# Reshaping a minibinder against a bacterial PD(D/E)XK endonuclease

Our starting design is a helical, 79-residue minibinder that rests its first, second and sixth helices against the loops, strands and a short helical stretch of a bacterial PD(D/E)XK endonuclease domain-containing protein. Nothing here is measured: all structures and binding effects are computational predictions.

The target sequence: MLTTETNNRSVSAATGEYLVLGELLKRNVEAYLAHGETQKGWDVVVIDSSGAKRVQVKTIDWPRQLAVNGTLTEGFDYLVVVLLDRENPRSRFFIFSCDELGSFLSAPNESRAGGKRTLTMSRKSMSGHLSVYEDNWKAILQKPPVPPK

The starting binder: SVIEAAEDLFDKNPDIFLDLPEIKPETIREYLESDDPKAIEKARKEMRKALKGHPEVAEILDKNEDLLREVLAYVIASR

Computed backbone of the complex, before any changes:
Amino acid sequence: MLTTETNNRSVSAATGEYLVLGELLKRNVEAYLAHGETQKGWDVVVIDSSGAKRVQVKTIDWPRQLAVNGTLTEGFDYLVVVLLDRENPRSRFFIFSCDELGSFLSAPNESRAGGKRTLTMSRKSMSGHLSVYEDNWKAILQKPPVPPK
Amino acid sequence: SVIEAAEDLFDKNPDIFLDLPEIKPETIREYLESDDPKAIEKARKEMRKALKGHPEVAEILDKNEDLLREVLAYVIASR
Repeated sequence: MLTTETNNRSVSAATGEYLVLGELLKRNVEAYLAHGETQKGWDVVVIDSSGAKRVQVKTIDWPRQLAVNGTLTEGFDYLVVVLLDRENPRSRFFIFSCDELGSFLSAPNESRAGGKRTLTMSRKSMSGHLSVYEDNWKAILQKPPVPPK
Repeated sequence: SVIEAAEDLFDKNPDIFLDLPEIKPETIREYLESDDPKAIEKARKEMRKALKGHPEVAEILDKNEDLLREVLAYVIASR
């Protein structure tokens, strides 16, 4: 669907995916966009000696948007939340492994959202309990191919 | 500030991000763009309906118009 509503979200989603890909490629990571299939539950694949890592990218127009909504409990190995920060010329990135998200997610909303959950990106949470996830690219890269030193 | 209060409200009640989108966007825009008491009353009525599962949040928003305006601005921005 390519209505006015979806055009802005499609552009924001594409922006976030390319930014994440760029950040990974800058770090010498073999990574690719999922080909044309944003409905698979992941958007970027990372290839390394451990195999394929599935990265879901969620982009928000922060601070006007605070919420990342979705199932958020399966279908990927890592989530990268991209903040297109209106107050900051640089985008911000928060990286979570899938199994770390549960303690930060709302209960599933069964009545109206098919069991979707919410991750909230407030100033307090990002400076507090989520702060360790900002720019946590090493979580995706945690099996370094380079021998120690 | 009202921005920090709105963020705190969402932090403590994250599932309202999934309930509040039931409010018609036109109702939200009318409220945000005018001081018309009828537009305000319509927005409050739809807010209470959307937040039937969270009456304590609905009461907070009923008592604080600046906070309600900020919350609904987030809703319209989120879709």

On helix 1, the binder's E7 and D8 form salt bridges with target R123 and K124. On helix 2, F17 lies against target L66, A67, T118 and T120, L18 nestles between target N69 and K116, and E22 pairs with target R112. Helix 6 sets Y74 against target R64 and L66.

Every swap is in the binder, and each mutant is built on and compared with the current lead, the best design so far.

## 1. Does E70Q strengthen or weaken the complex?

It strengthens the predicted complex and becomes the current lead. The swap removes a negative charge from helix 6, though neither side chain keeps a steady hold on the target. Elsewhere, binder F10 meets target L66, and the backbones of A77 and S78 gain hydrogen bonds, while P14 and F17 lose some packing. The contacts offer no direct explanation.

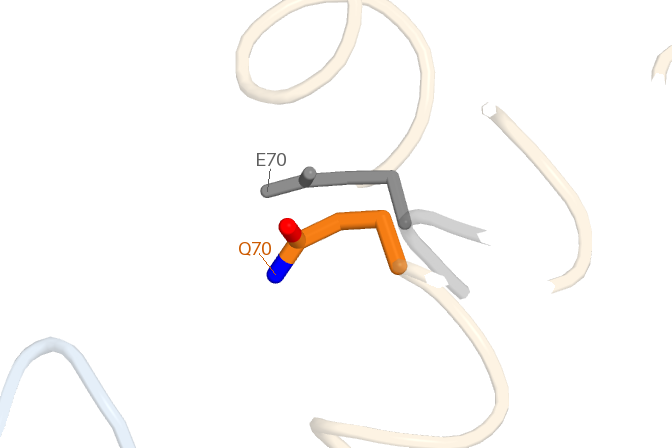
E70Q, with no target residue close enough to draw; close-ups show the old side chain in gray, the new in orange and target residues in blue. Throughout, dashed lines are the polar contacts of just the one model drawn; the discussion ignores those that don't recur across predictions.

## 2. F17N with D19A: gain, loss or wash?

A predicted wash, so the lead stays. On helix 2, asparagine trades the ring's packing against target L66 and A67 for hydrogen bonds to target N69 and T118. Alanine gives up D19's hydrogen bond to target N109 and salt bridge to R112. The new bonds may offset these losses.

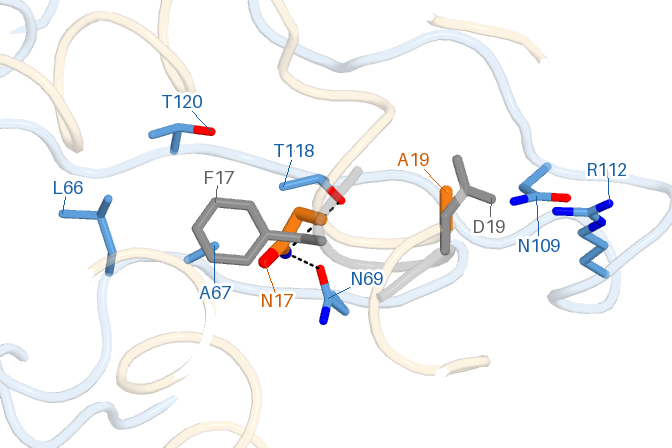
F17N and D19A among target L66, A67, N69, N109, R112 and T118.

## 3. Does the E33K, A77E mutant bind more tightly?

No, it is predicted to bind about as tightly, and we leave it behind. Position 33, on helix 3, has no lasting target contact either way. On helix 6, E77 adds a salt bridge to target R64, but the backbone hydrogen bond to target R9 disappears. An extra charge pair need not bring a net gain.

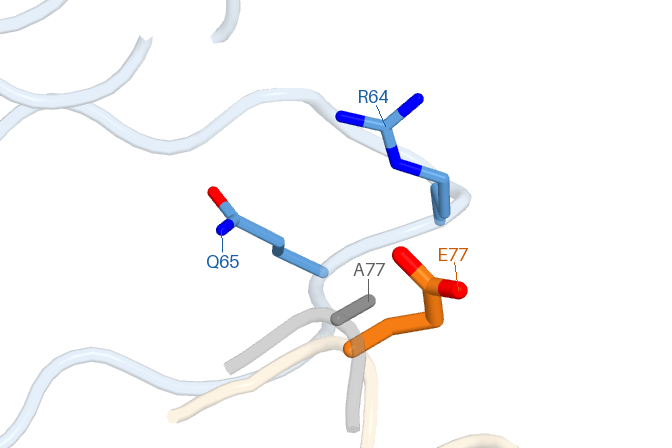
A77E beside target R64 and Q65.

## 4. Do D19E, E33K and A77S compromise recognition?

No, predicted recognition is essentially unaffected, and the lead stands. The longer E19 loses aspartate's bonds to target N109 and R112, making a backbone hydrogen bond to R112 instead. S77 moves its packing from target R64 to Q65, and K33 stays off the interface. Positions 19 and 77 seem to have some latitude.

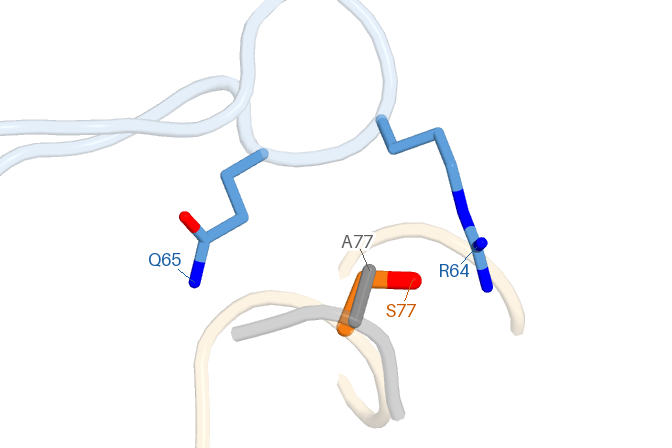
A77S beside target R64 and Q65.

## 5. Is the complex stronger or weaker with E22F?

Neither, the model says, so E22 stays. Phenylalanine loses this helix 2 position's salt bridge to target R112 but still leans on the arginine. Aromatic rings often pair well with arginine, which may compensate.

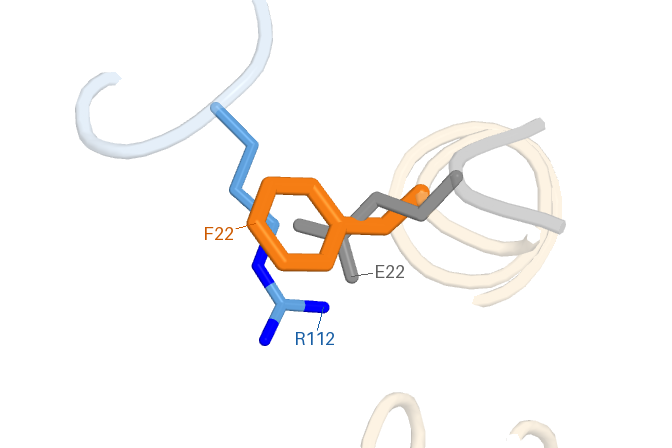
E22F next to target R112.

## 6. Quick check on P14R and E33D: gain, loss or wash?

A predicted loss, and we drop both. P14, on helix 2, rests against target S106, whereas position 33 is off the interface. The mutant has no reliable docked pose. Replacing a compact ring with a long, charged chain is the likelier cause, though the pair cannot prove it.

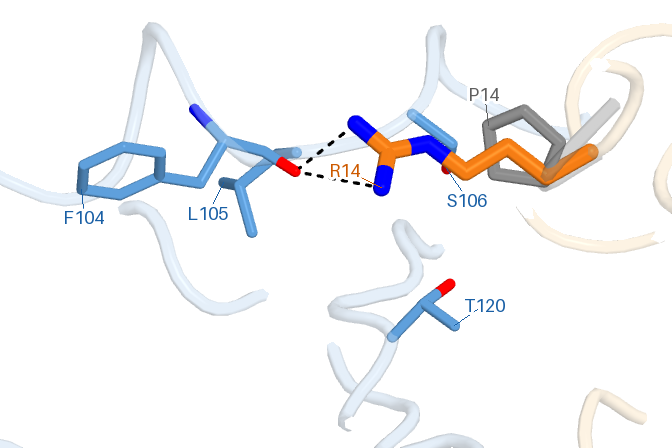
P14R near target F104, L105, S106 and T120.

## 7. Does the F17N, R79Q mutant bind more tightly?

Yes, more tightly in the prediction, and it becomes the current lead. The binder shifts, and N17 replaces the ring's hydrophobic packing with hydrogen bonds to target T118 and the backbones of A107 and K116. Binder D15 and L18 gain backbone hydrogen bonds to target A107 and T118, respectively. At the tail, Q79 only grazes target R9, losing a backbone hydrogen bond.

An amide can both donate and accept hydrogen bonds, which plausibly suits this polar patch. But F17N was a wash alongside D19A, so we cannot credit it alone.

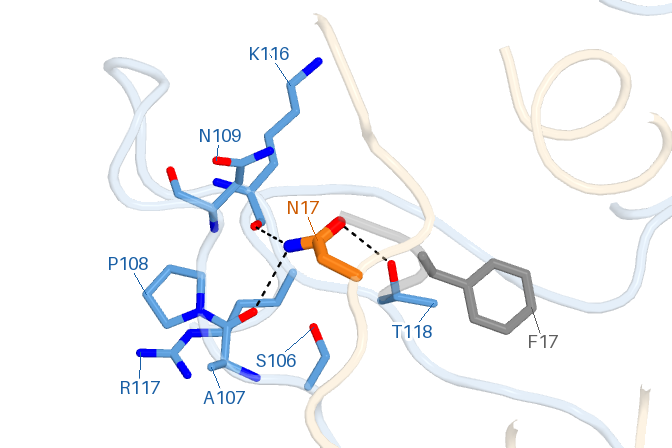
F17N near target A107, K116 and T118, with the old binder overlaid on the new pose.

## 8. Does L18P compromise recognition?

Yes, predicted recognition suffers, so L18 stays. Leucine lies against target T118 and hydrogen-bonds to it through the backbone. With proline, the binder shifts, position 18 moves to target L66 and A67, and N17 loses its bonds to target A107 and K116. Proline's rigid backbone, which lacks an amide hydrogen, probably disrupts this part of helix 2.

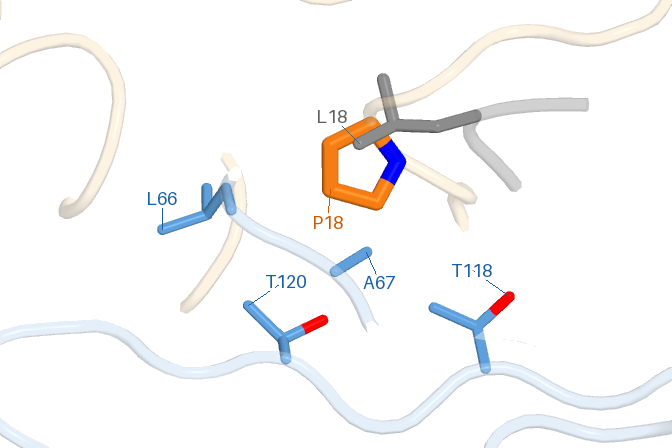
L18P near target L66, A67, T118 and T120, with the old binder overlaid on the new pose.

## 9. Do E7W, P21D and A73D strengthen or weaken the complex?

They weaken the predicted complex sharply and are discarded. E7 normally grips target R123 by both a salt bridge and a hydrogen bond to its backbone, and tryptophan cannot supply that charge. P21 on helix 2 had rested on target N109 and R112, while A73 on helix 6 had no steady contact. No convincing pose emerges, and blame could be shared.

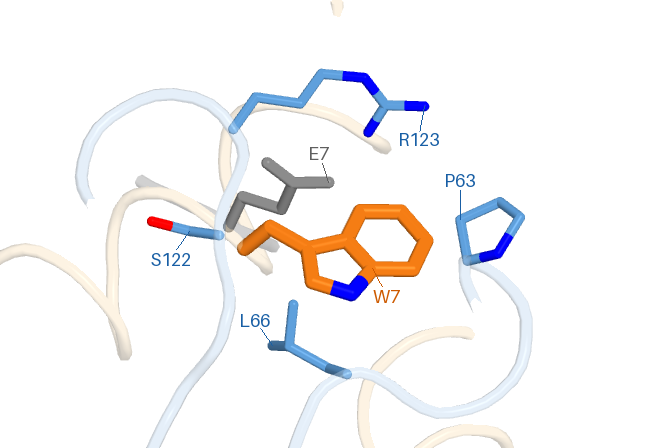
E7W near target L66, S122 and R123, with the mutant overlaid on the earlier pose.

## 10. Are F10M and E26K a gain, a loss or a wash?

A predicted gain, giving us a new current lead. On helix 1, M10 lies against target L66, as phenylalanine did. Position 26, on helix 3, reverses charge without engaging the target. Flexible methionine may fit the leucine better, but neither swap is isolated, and with binder D15 and A77 losing backbone hydrogen bonds, the contacts do not explain the gain.

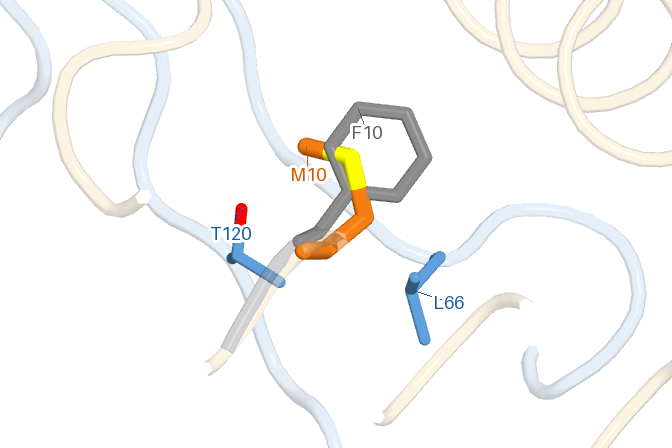
F10M beside target L66 and T120.

## 11. Does the D19Y, Y74K mutant bind more tightly?

No, it is predicted to bind far less tightly, and the lead is unchanged. Y19 still bonds to target N109 but packs against R112 instead of N69 and K116. K74 keeps contact with target L66 and adds a hydrogen bond to the P63 backbone. The binder shifts, and N17 loses its bonds to target A107 and K116. Lysine may be a poor substitute for a broad ring near target R64, though Y19 could also be responsible.

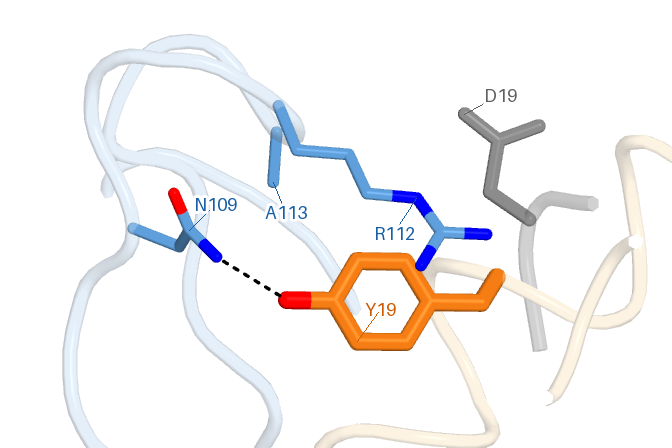
D19Y near target N109, R112 and A113, with the old binder overlaid on the new pose.

## 12. Do E7K and L18I compromise recognition?

Yes, severely in the prediction, so neither is kept. Lysine puts a positive charge where glutamate paired with target R123. Isoleucine branches close to the backbone, where L18 met target T118. The model finds no dependable pose; charge repulsion is a plausible contributor.

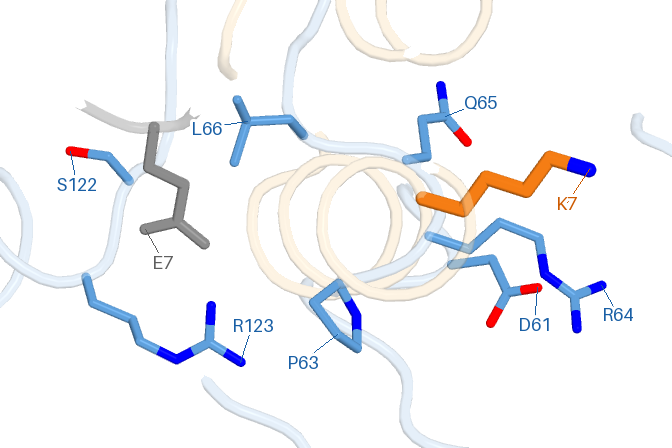
E7K near target L66, S122 and R123, with the mutant overlaid on the earlier pose.

## 13. Does P14S strengthen or weaken the complex?

It greatly weakens the predicted complex, so proline stays. P14 only brushes target L105 and S106, and serine similarly skims S106, T118 and T120. Binder E22 also loses a hydrogen bond to target S111. These small changes hardly explain the drop. Since the arginine mutant also lost ground, proline may matter for shaping helix 2.

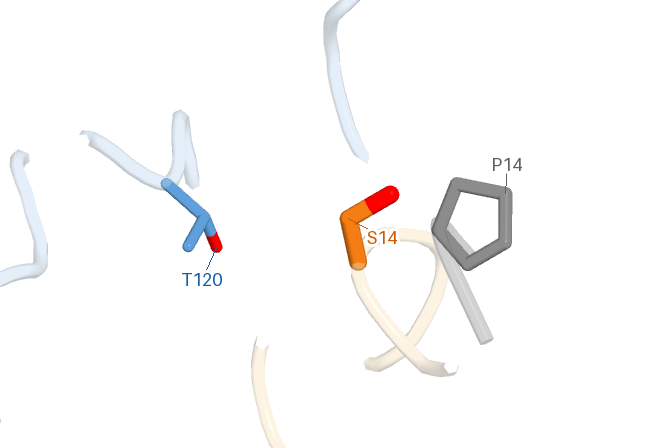
P14S near target T120.

## 14. E7Q with D15A: gain, loss or wash?

A large predicted loss, and we keep the lead. Glutamine resembles glutamate in shape but cannot form its salt bridge to target R123. On helix 2, alanine trims away the aspartate that lay against target A107. The pose becomes uncertain. Losing E7's charge is a common thread with trials 9 and 12, though always alongside other swaps.

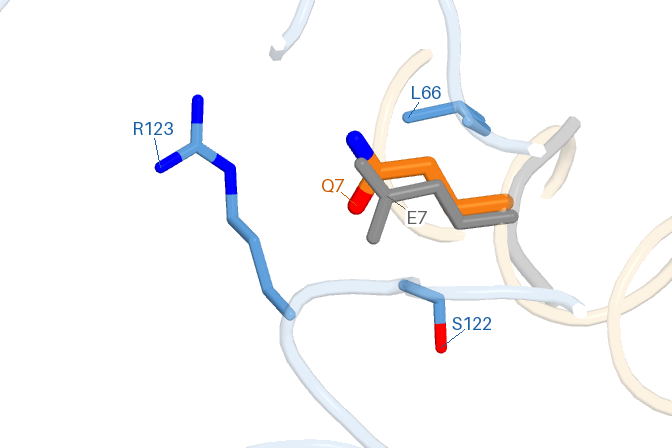
E7Q beside target L66, S122 and R123.

## 15. Does the L20G, A77L mutant bind more tightly?

No, predicted binding is much weaker, and both swaps are dropped. L20 scarcely reaches target N109, while A77 sits against target Q65. There is no trustworthy pose to inspect. Glycine may loosen helix 2, or leucine may fit poorly at a position that accepted polar serine and glutamate.

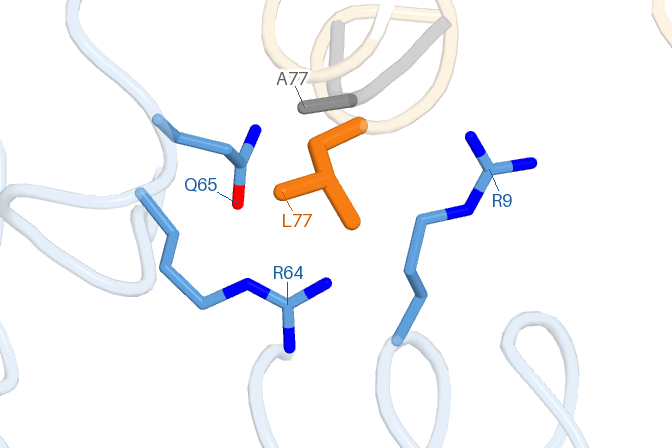
A77L near target R9, R64 and Q65.

## 16. Do I16A, P21R and Y74R compromise recognition?

Yes, predicted recognition falls steeply, so the lead holds. I16, on helix 2, only skims target S106 and T118. P21 rests against target R112, and Y74 against target L66. The mutant does not dock convincingly. Both new arginines would sit near target arginines, R112 and R64, so repulsion is one possible reason.

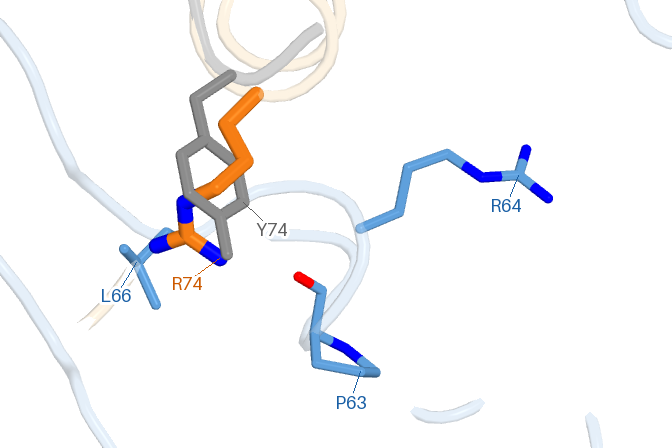
Y74R near target P63, R64 and L66, with the mutant overlaid on the earlier pose.

## 17. Do I16V, P21F and E22D strengthen or weaken the complex?

They strengthen the predicted complex, and all pass into the current lead. V16 withdraws from the target, F21 replaces proline's packing on target R112 with a backbone hydrogen bond, and the shorter D22 loses the bond to target S111. Binder N17 trades its bonds to target A107 and K116 for one to N69, and L18 loses its backbone bond to target T118. Removing proline may let helix 2 settle differently, but no single swap can claim the gain.

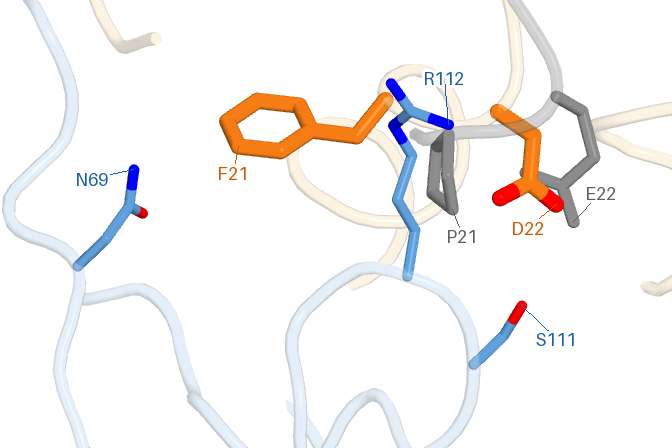
P21F and E22D near target N69, S111 and R112, with the old binder overlaid on the new pose.

## 18. Quick check on D22S and Y74L: gain, loss or wash?

A large predicted loss, so neither carries forward. Position 22 makes only glancing contact before and after. L74 still meets target L66, but binder M10 no longer does, and binder D15 and S78 lose hydrogen bonds. A new salt bridge from D19 to target R112 does not rescue it. Tyrosine's ring may support the surrounding packing, although Y74 is never swapped alone.

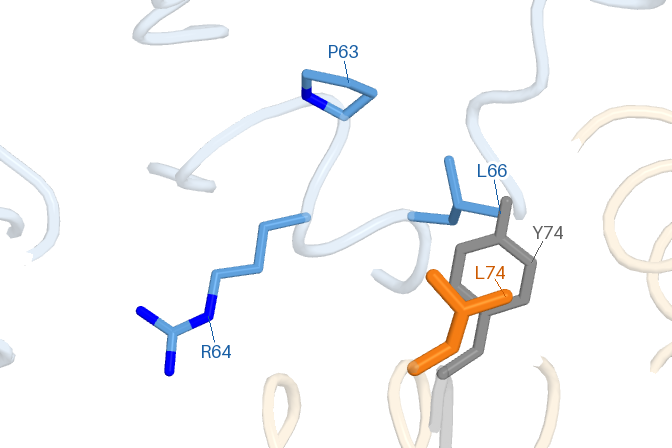
Y74L beside target P63, R64 and L66.

## What this target wants

The best design is the mutant from trial 17, carrying F10M, I16V, F17N, P21F, E22D, E26K, E70Q and R79Q. Its modelled interface is confident, and its predicted binding is far better than the starting design's.

The final sequence: SVIEAAEDLMDKNPDVNLDLFDIKPKTIREYLESDDPKAIEKARKEMRKALKGHPEVAEILDKNEDLLRQVLAYVIASQ

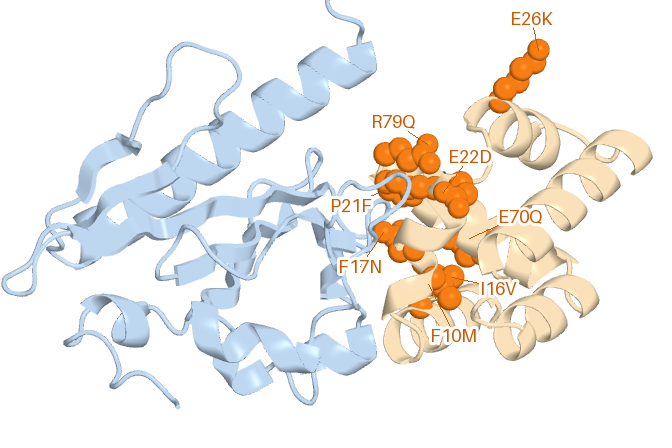
The final complex, with the target in pale blue, the binder in pale orange and side chains that differ from the start as orange spheres.

The predictions favor an acidic helix 1, with E7 holding target R123 and, untested here, D8 pairing with target K124. Around target L66, they favor hydrophobic cover from M10 and the aromatic Y74. On helix 2, they favor proline at 14, an asparagine at 17 that hydrogen-bonds to target N69 and T118, and leucine at 18 tucked between target N69 and K116. Positions 19, 22 and 77 accept some variety, and a salt bridge to target R112 appears optional.

The clearest things to avoid are serine at 14 and proline at 18, each a predicted loss on its own. Evidence from combined swaps also argues against removing E7's charge, replacing Y74, or adding positive charges beside the target's arginines.